Designing an antibody against an 8-oxo-dGTP diphosphatase

The target is 8-oxo-dGTP diphosphatase from Acidobacteriota: MTTVAAGILRRNGEVLICRRAPGSSHAGKWEFPGGKVDGAETPAEALVRELDEELGIVASGLAEIDRYPFAYPGRVPILLVFFDVGSFSGEPENRVFGEIRWARPETFGQFDFLEGDAPLLLSHFGIRPPGMA

The starting antibody Fv, with its heavy chain (HC) and light chain (LC) each numbered sequentially: VH: DVQLQESGPSLVKPSQTLSLTCSVTGDSITKDMRSWIRKFPGNRLEYMGYVLDDRFTYYNPSLKSRISITRDTSKNQYYLDLNSVTTEDTATYYCANSVDEYWGQGTLVTVSA VL: DIVLTQSPATLSVTPGNSVSLSCRASQSVFKLVHWYQQKSHESPRLLIKYSSELLSGIPSRFSGSGSGTDFTLSINSVETEDFGMYFCQQVLLSPATFGGGTKLEIK

A model of the two together, with the target as the first chain:
Amino acid sequence: MTTVAAGILRRNGEVLICRRAPGSSHAGKWEFPGGKVDGAETPAEALVRELDEELGIVASGLAEIDRYPFAYPGRVPILLVFFDVGSFSGEPENRVFGEIRWARPETFGQFDFLEGDAPLLLSHFGIRPPGMA
Amino acid sequence: DVQLQESGPSLVKPSQTLSLTCSVTGDSITKDMRSWIRKFPGNRLEYMGYVLDDRFTYYNPSLKSRISITRDTSKNQYYLDLNSVTTEDTATYYCANSVDEYWGQGTLVTVSA
Amino acid sequence: DIVLTQSPATLSVTPGNSVSLSCRASQSVFKLVHWYQQKSHESPRLLIKYSSELLSGIPSRFSGSGSGTDFTLSINSVETEDFGMYFCQQVLLSPATFGGGTKLEIK
């Protein structure tokens, strides 16, 4: 099962969210930064690598806060693993996304997040996905 | 220059709550995570936890039922409360900032009847 | 928790000679290891971050290397002010665990 690691980066009461680039799968949807676990990497190692590649930062002090399988219709399941990122060095620089944005969690309901993120948004941020009531 | 200074009692009785203050000058405690670390007799260091902002803390699982880390941004201070202490909690307690680059001088707390 | 094992526990050296201190992690921590020096009655002093990045103000005789599970702090031509305790710390996963330390002492 493919594992995807994603990070919750916090600063000044805000969380970094990222909009998927035009031409990518799920273009225009919002997500937390991260990516696929490669080879013999642990999810934590993969997240550190991906945040450096995507944003040019060195993340540290990772704590896993959630993990669950998710499958889009007609697709094989993936394992989503989410970490709080305790610290990062450097200023996030958008290298791959359509947009990156610091947003207050209270506003997350205004963003069209990936469907796979809905369990995390509900359980850790109290945000119900649109249309689920 | 950044300075961190621990303060609080040097002696605490078993079953009581250990309460320490970290006072910070030359830096705002809101800019990064603020941590507590302790050093036991015999030179073993233990990362206790941190506060990042008012809603986001991390506590070492070995301590999570007993530990609370809070802050007061108006005083530029943050705090450690460790409940139900035993003699095994005797240690030198340090406060530190992000990536543990700046440390306080440390305060020895002895837990004894 | 990630366990860091430091060796040797004590290292005796004559000033002017070079030494290497070992830190081994129980699982890969990438390059996310910091090194500290602690002298008697002082707080820890960060020397090296991320395995090999020397902090400003630390003498160039200190260097670090390693990735994955095996990390080394090297001191080229030890000076008398270098004697004391040295700790490694992994910072990949919370809690950020420390090694048991190496005491560097005069031979």

All structures and binding effects here are computer predictions, not measurements.

Round 1 makes two substitutions, LC Y50H and LC L92V. Y50 rests against target V58, while L92 touches target A44 and forms backbone hydrogen bonds with target G61 and L62. The variant is predicted to bind far more weakly and is dropped. It has no reliable modelled placement, so we can only suspect that the smaller side chains cover these nonpolar residues less well.

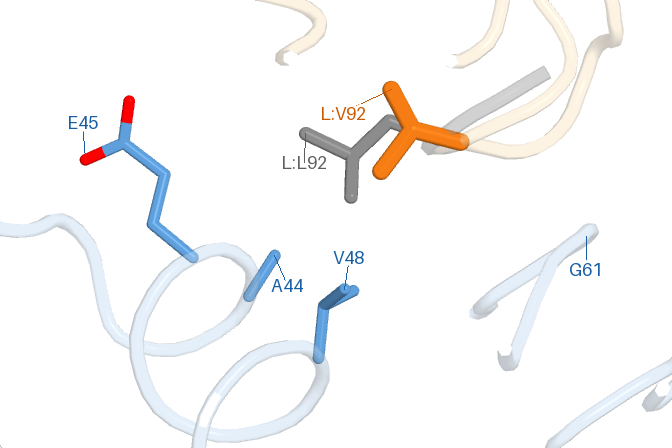
LC L92V near target A44, E45, V48 and G61, with the old side chain gray, the new one orange and target residues blue. Only one of the repeated predictions is pictured each time, with dashes for its possible hydrogen bonds; the text follows the consensus of the predictions, so the two can differ.

Round 2 tries HC R55F and LC S28T. R55 only grazes target G13, P105 and E106, and S28 hydrogen-bonds to target E45. Predicted binding is much weaker, so the starting design stays. F55 reaches target P105, but T28 touches E45 without the hydrogen bond, and LC L32 and L92 lose contact with the target helix. These losses may outweigh the gains, which include a salt bridge from HC D53 to target R10.

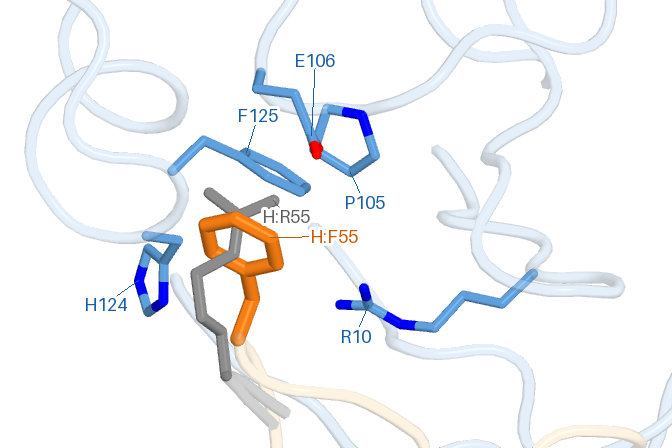
HC R55F near target R10, P105 and E106, with the old binder laid onto the new pose.

Round 3 combines HC Y50H and R55K with LC L92R and L93G. The two HC residues lie at the fringe of the interface, whereas the leucines both contact target A44 and engage target L62. This design is predicted to bind far more weakly and is set aside. Its position on the target is uncertain. Plausibly, a charge and a flexible glycine are poor replacements for two nonpolar side chains.

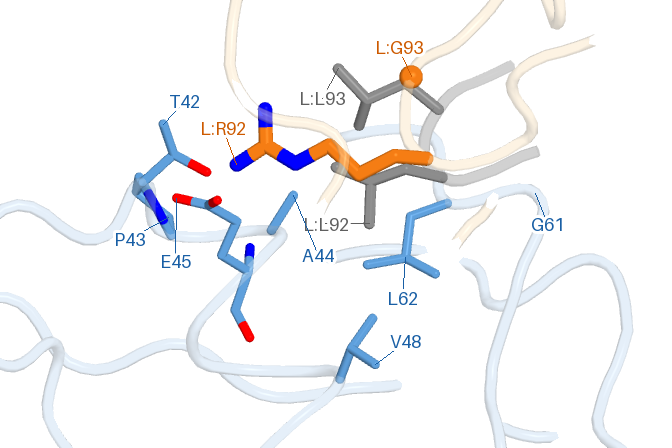
LC L92R and L93G near target A44, V48 and L62, with the variant laid onto the earlier design's pose.

In round 4, HC F56H changes a ring lying against target R10, and LC S28N changes the hydrogen-bond partner of target E45. The pair is rejected, being predicted to bind much more weakly. H56 adds a hydrogen bond to R10, but N28 hardly reaches E45, and the same helix contacts vanish as in round 2. Serine's small hydroxyl may suit that glutamate particularly well.

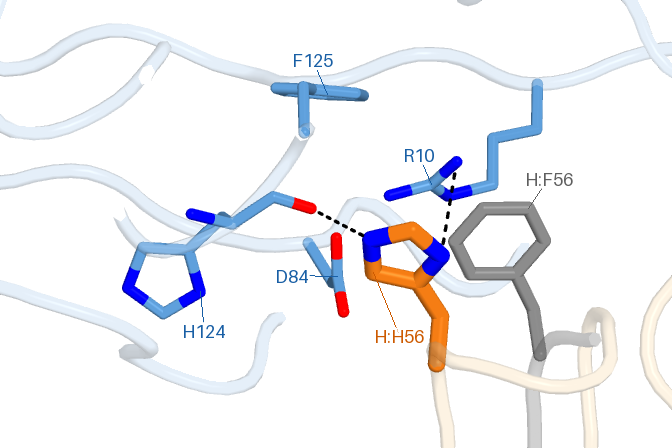
HC F56H near target R10, D84 and F125.

Round 5 brings HC Y50A and F56W with LC S28L and Y50N. HC Y50 skims target G61 and G86, and the others meet target R10, E45 and V58, respectively. Far weaker binding is predicted, and nothing is kept. No dependable complex emerges to show which substitution matters, although leucine cannot supply serine's side-chain hydrogen bond.

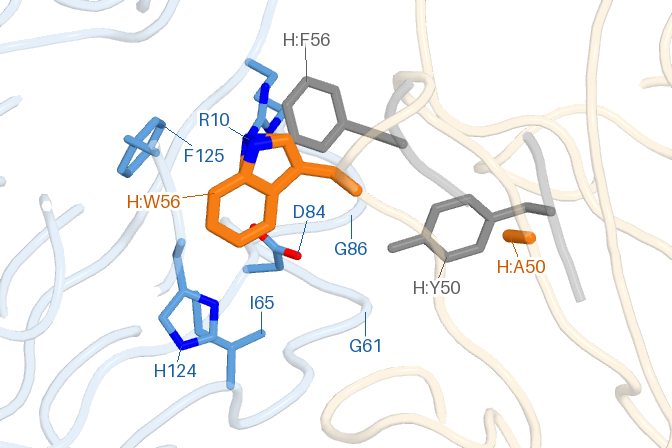
HC F56W and Y50A near target R10, G61, D84 and G86.

Round 6 pairs HC F56E, beside target R10, with LC L32V, where leucine touches target V48. The result is predicted to bind much more weakly and is discarded. E56 contacts R10 without forming a salt bridge, and V32 meets target S60 instead of V48. Valine may be too short to reach the helix.

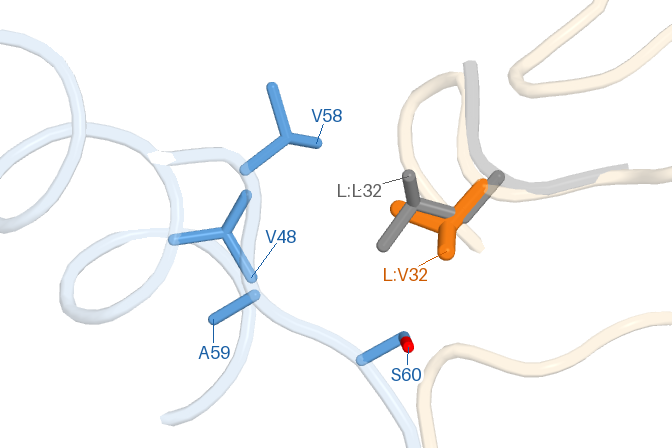
LC L32V near target V48, V58 and S60.

Round 7 tests LC V91A and S94E in the third light-chain loop, CDR-L3. V91 touches target S60 and makes a backbone hydrogen bond with target G61, while S94 bonds to the backbones of target G61 and L62. The variant is predicted to bind more tightly and becomes the best design so far. Both backbone-to-backbone bonds survive. A91 gives up S60 and position 94 loses its bond to G61, but E94 lies along target G61, L62 and A63. That broader contact may explain the gain, though the two substitutions are not tested separately.

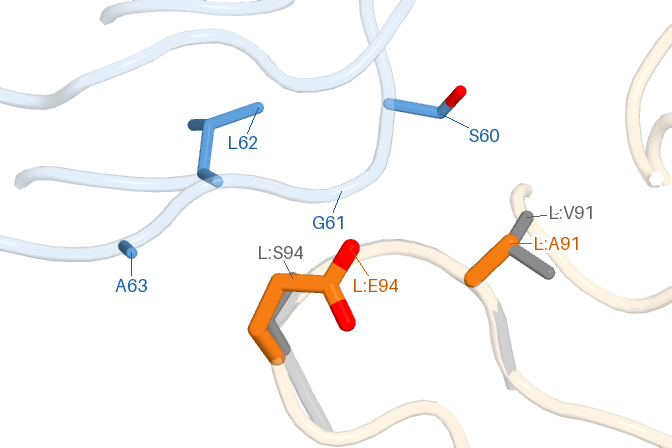
LC S94E and V91A near target S60, G61, L62 and A63.

Round 8 adds LC L92F and E94Y, whose original side chains touch target A44 and target G61 to A63, respectively. Binding is predicted to be far weaker, so the round 7 design stands. F92 spreads over target A44, E45 and V48, but Y94 loses side-chain contact with L62. The antibody also shifts, separating LC S28 from target E45 and LC Y50 from target V58. Perhaps the tyrosine, or the two rings together, cannot fit the earlier arrangement.

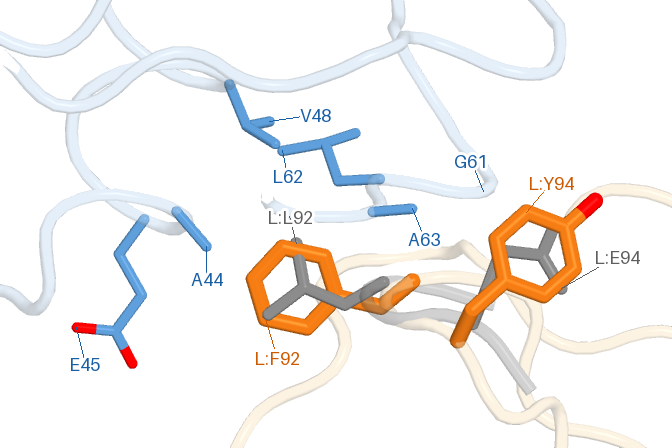
LC L92F and E94Y near target A44, V48, L62 and A63.

Round 9 introduces HC M33Y, L52W and F56Y with LC L93I. M33 brushes target G86 and S87, L52 brushes target R10 and G86, F56 contacts target R10 and D84, and L93 contacts target A44 and L62. The combination is predicted to bind much more weakly and is abandoned. The model cannot place it with confidence, so crowding by three enlarged side chains is only a guess.

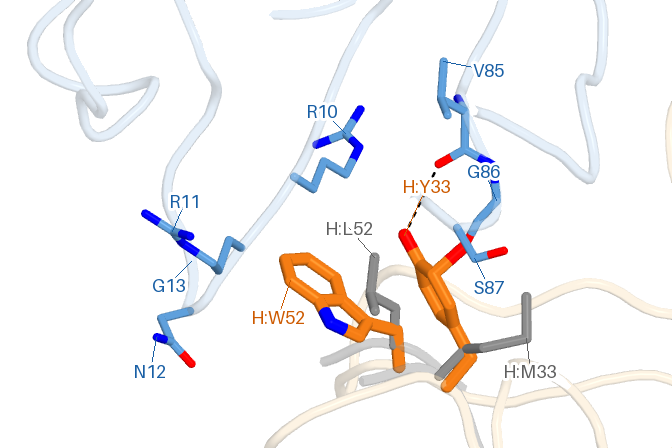
HC L52W and M33Y near target R10, G86 and S87.

Round 10 makes HC R55S and F56I with LC Y50R and E94D. R55 is marginally near target E106, F56 touches target R10 and D84, LC Y50 touches target V58 and bonds to target S89, and E94 runs along target G61 to A63. With far weaker binding predicted, none is retained. S55 has no stable partner, I56 loses D84, R50 loses the S89 bond, and the D94 side chain reaches only G61. Aspartate keeps glutamate's charge, so reach may matter at 94.

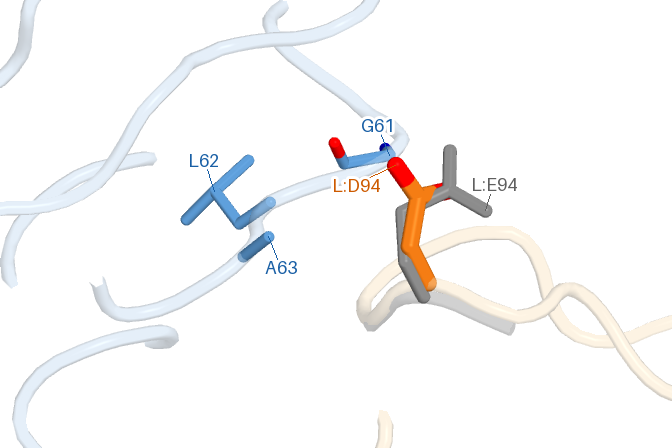
LC E94D near target G61, L62 and A63.

In round 11 the substitutions are HC V99H, where valine just reaches target S87, and LC F30V, where phenylalanine rests on target V48. This pair is predicted to bind more tightly, giving a new best design so far. H99 lightly touches target S87 and F88, V30 contacts target E45, and HC Y58 gains contact with target A63. These modest changes do not clearly explain the improvement.

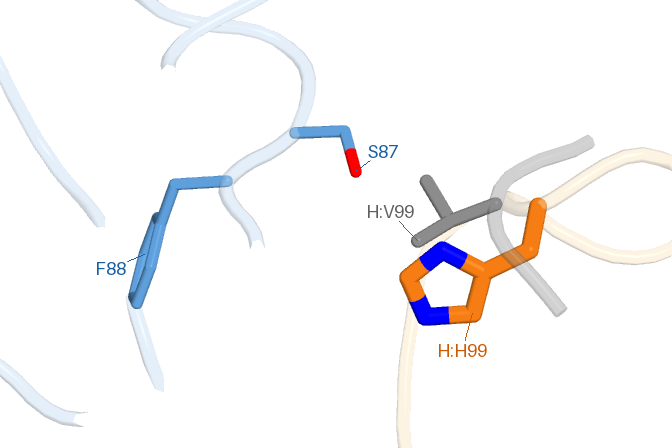
HC V99H near target S87 and F88.

Round 12 combines HC M33T, L52Y and F56V with LC L92F. M33 grazes target G86 and S87, L52 and F56 both touch target R10, F56 also meets target D84, and L92 touches target A44. Tighter binding is predicted, and all four are carried forward. T33 hydrogen-bonds to the backbone of target G86, and Y52 to those of target R11 and G13, while Y52 and V56 stay against R10. HC K31 and H99 gain bonds to the backbones of target N12 and F88. F92 covers target A44, E45 and V48, although LC V30 and L93 lose contact. The new hydrogen bonds and wider helix coverage probably both help. L92F also appeared in round 8, so a substitution should not be judged from one combination.

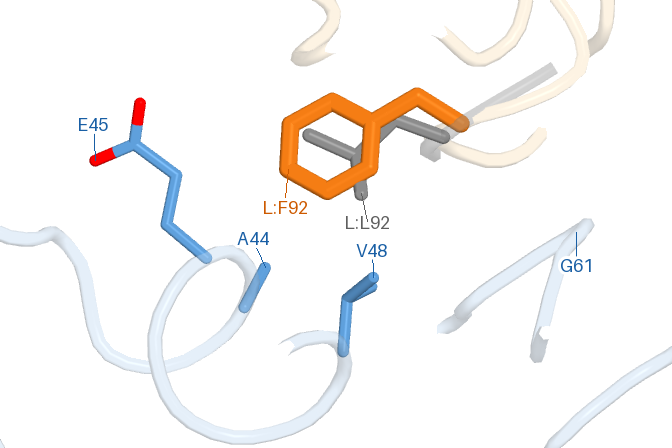
LC L92F near target A44, E45, V48 and G61.

Round 13 tries HC Y50L, where tyrosine lies against target G86, and LC F92Y, which adds a hydroxyl to the ring on the helix. The variant is predicted to bind more weakly, leaving the round 12 design in place. Y92 bonds to target T42 and the backbone of target E45, but L50 has no lasting contact, and the hydrogen bonds of HC Y52 and LC S28 disappear. The new bonds apparently fail to repay those losses.

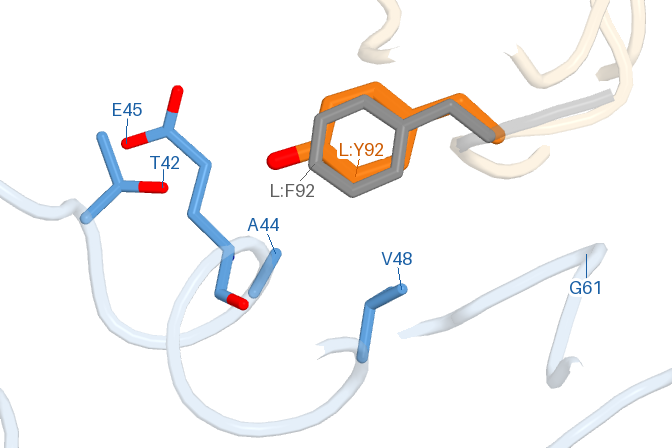
LC F92Y near target T42, A44, E45 and V48.

Round 14 tests HC K31D and Y52W. K31 shares a backbone hydrogen bond with target N12, and Y52 touches target R10 and bonds to target R11 and G13. Predicted binding is weaker, so neither is adopted. D31 scarcely meets N12, W52 contacts R10 and R11 without those bonds, and HC H99 lets go of target F88. Tryptophan offers a ring but no hydroxyl, which may be what this loop needs.

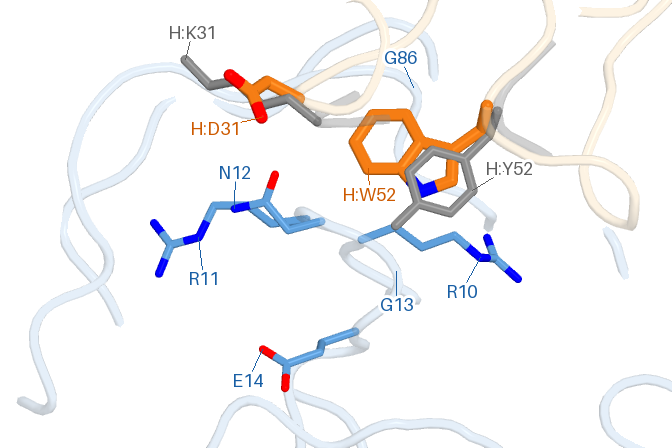
HC Y52W and K31D near target R10, R11, N12 and G13.

Round 15 makes HC Y50S with LC Y50K, F92T and L93V. HC Y50 touches target G86, LC Y50 meets target V58 and S89, F92 covers the helix, and L93 skims target A44 and L62. The design is predicted to bind far more weakly and is passed over. Its binding mode is unresolved, but removing three aromatic rings probably costs much of the contact surface.

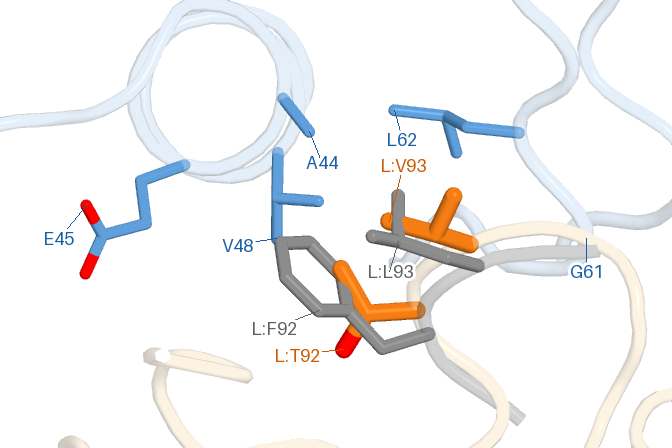
LC F92T and L93V near target A44, V48 and L62.

Round 16 changes two peripheral residues through LC V30H and L93V. V30 is loosely near target E45, and L93 near target A44 and L62. Much weaker binding is predicted, and the pair is dropped. H30 finds no steady partner, V93 remains peripheral, and HC H99 loses target S89. The contacts do little to explain so large an effect.

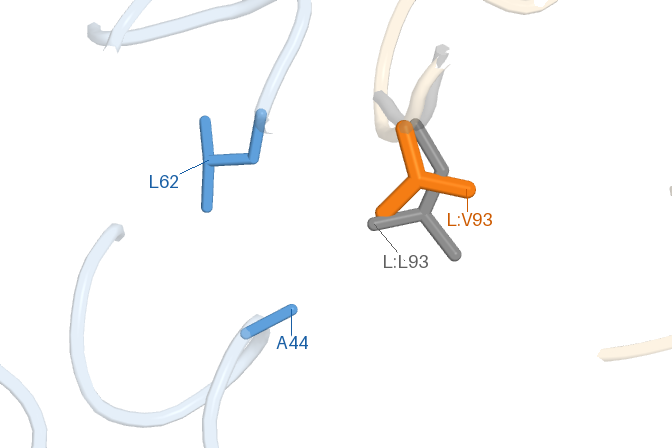
LC L93V near target A44 and L62.

Round 17 pairs LC V30H, again near target E45, with LC E94W, replacing the glutamate along target G61 to A63. This variant is predicted to bind far more weakly and is not kept. H30 now touches E45, but W94 retains only its backbone bond to L62, and HC K31, T33 and Y50 lose their hold on target N12 and G86. As with tyrosine, a bulky ring at 94 may unseat other parts of the interface.

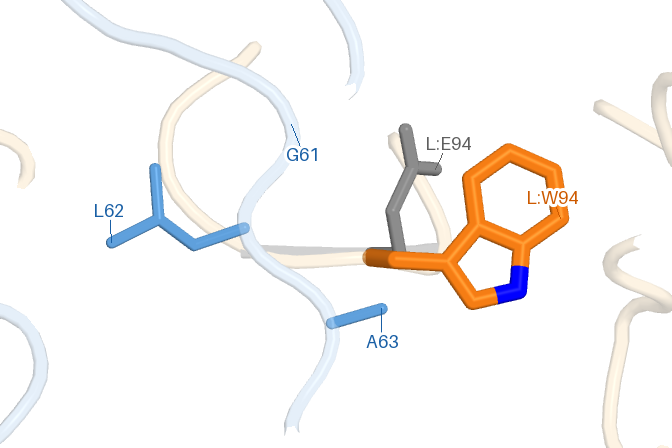
LC E94W near target G61, L62 and A63.

The best design overall comes from round 12 and is predicted to bind far more tightly than the start, with a confidently modelled interface. It carries HC M33T, L52Y, F56V and V99H, and LC F30V, V91A, L92F and S94E: VH: DVQLQESGPSLVKPSQTLSLTCSVTGDSITKDTRSWIRKFPGNRLEYMGYVYDDRVTYYNPSLKSRISITRDTSKNQYYLDLNSVTTEDTATYYCANSHDEYWGQGTLVTVSA VL: DIVLTQSPATLSVTPGNSVSLSCRASQSVVKLVHWYQQKSHESPRLLIKYSSELLSGIPSRFSGSGSGTDFTLSINSVETEDFGMYFCQQAFLEPATFGGGTKLEIK

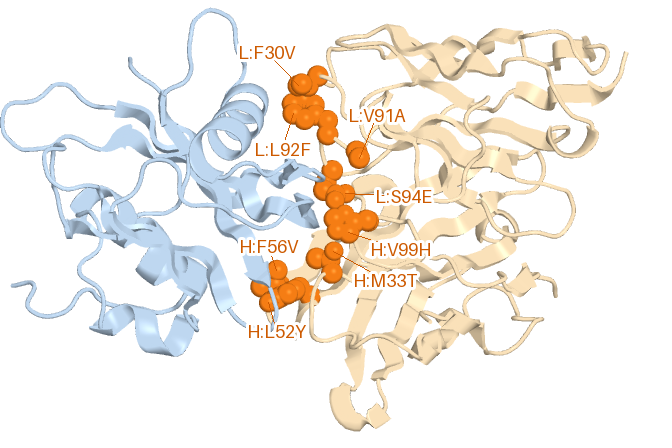
The final complex, with the target pale blue, the binder pale orange and side chains that differ from the start shown as orange spheres.

For this target, the predictions favor a light chain that pairs its backbone with target G61 and L62 through LC 91, 92 and 94, with a small alanine at 91 and a long, slender glutamate at 94. The helix at target A44 to V48 suits nonpolar cover from LC F92 and L32, with the hydroxyl of LC S28 bonding to E45. LC Y50 supplies a ring for target V58 and a hydrogen bond for target S89.

On the heavy chain, they favor side chains that bond to exposed target backbone: Y52 to R11 and G13, T33 to G86, and H99 to F88. HC K31 adds a backbone bond to target N12, while HC Y50, V56 and Y58 rest against target G86, R10 and A63, respectively.

The predictions argue against aromatic rings or aspartate at LC 94, smaller or charged residues at LC 92, histidine at LC 30, tryptophan at HC 52, and replacing LC S28, LC L93 or either Y50. Because every round changes several residues, these preferences are inferences from combinations.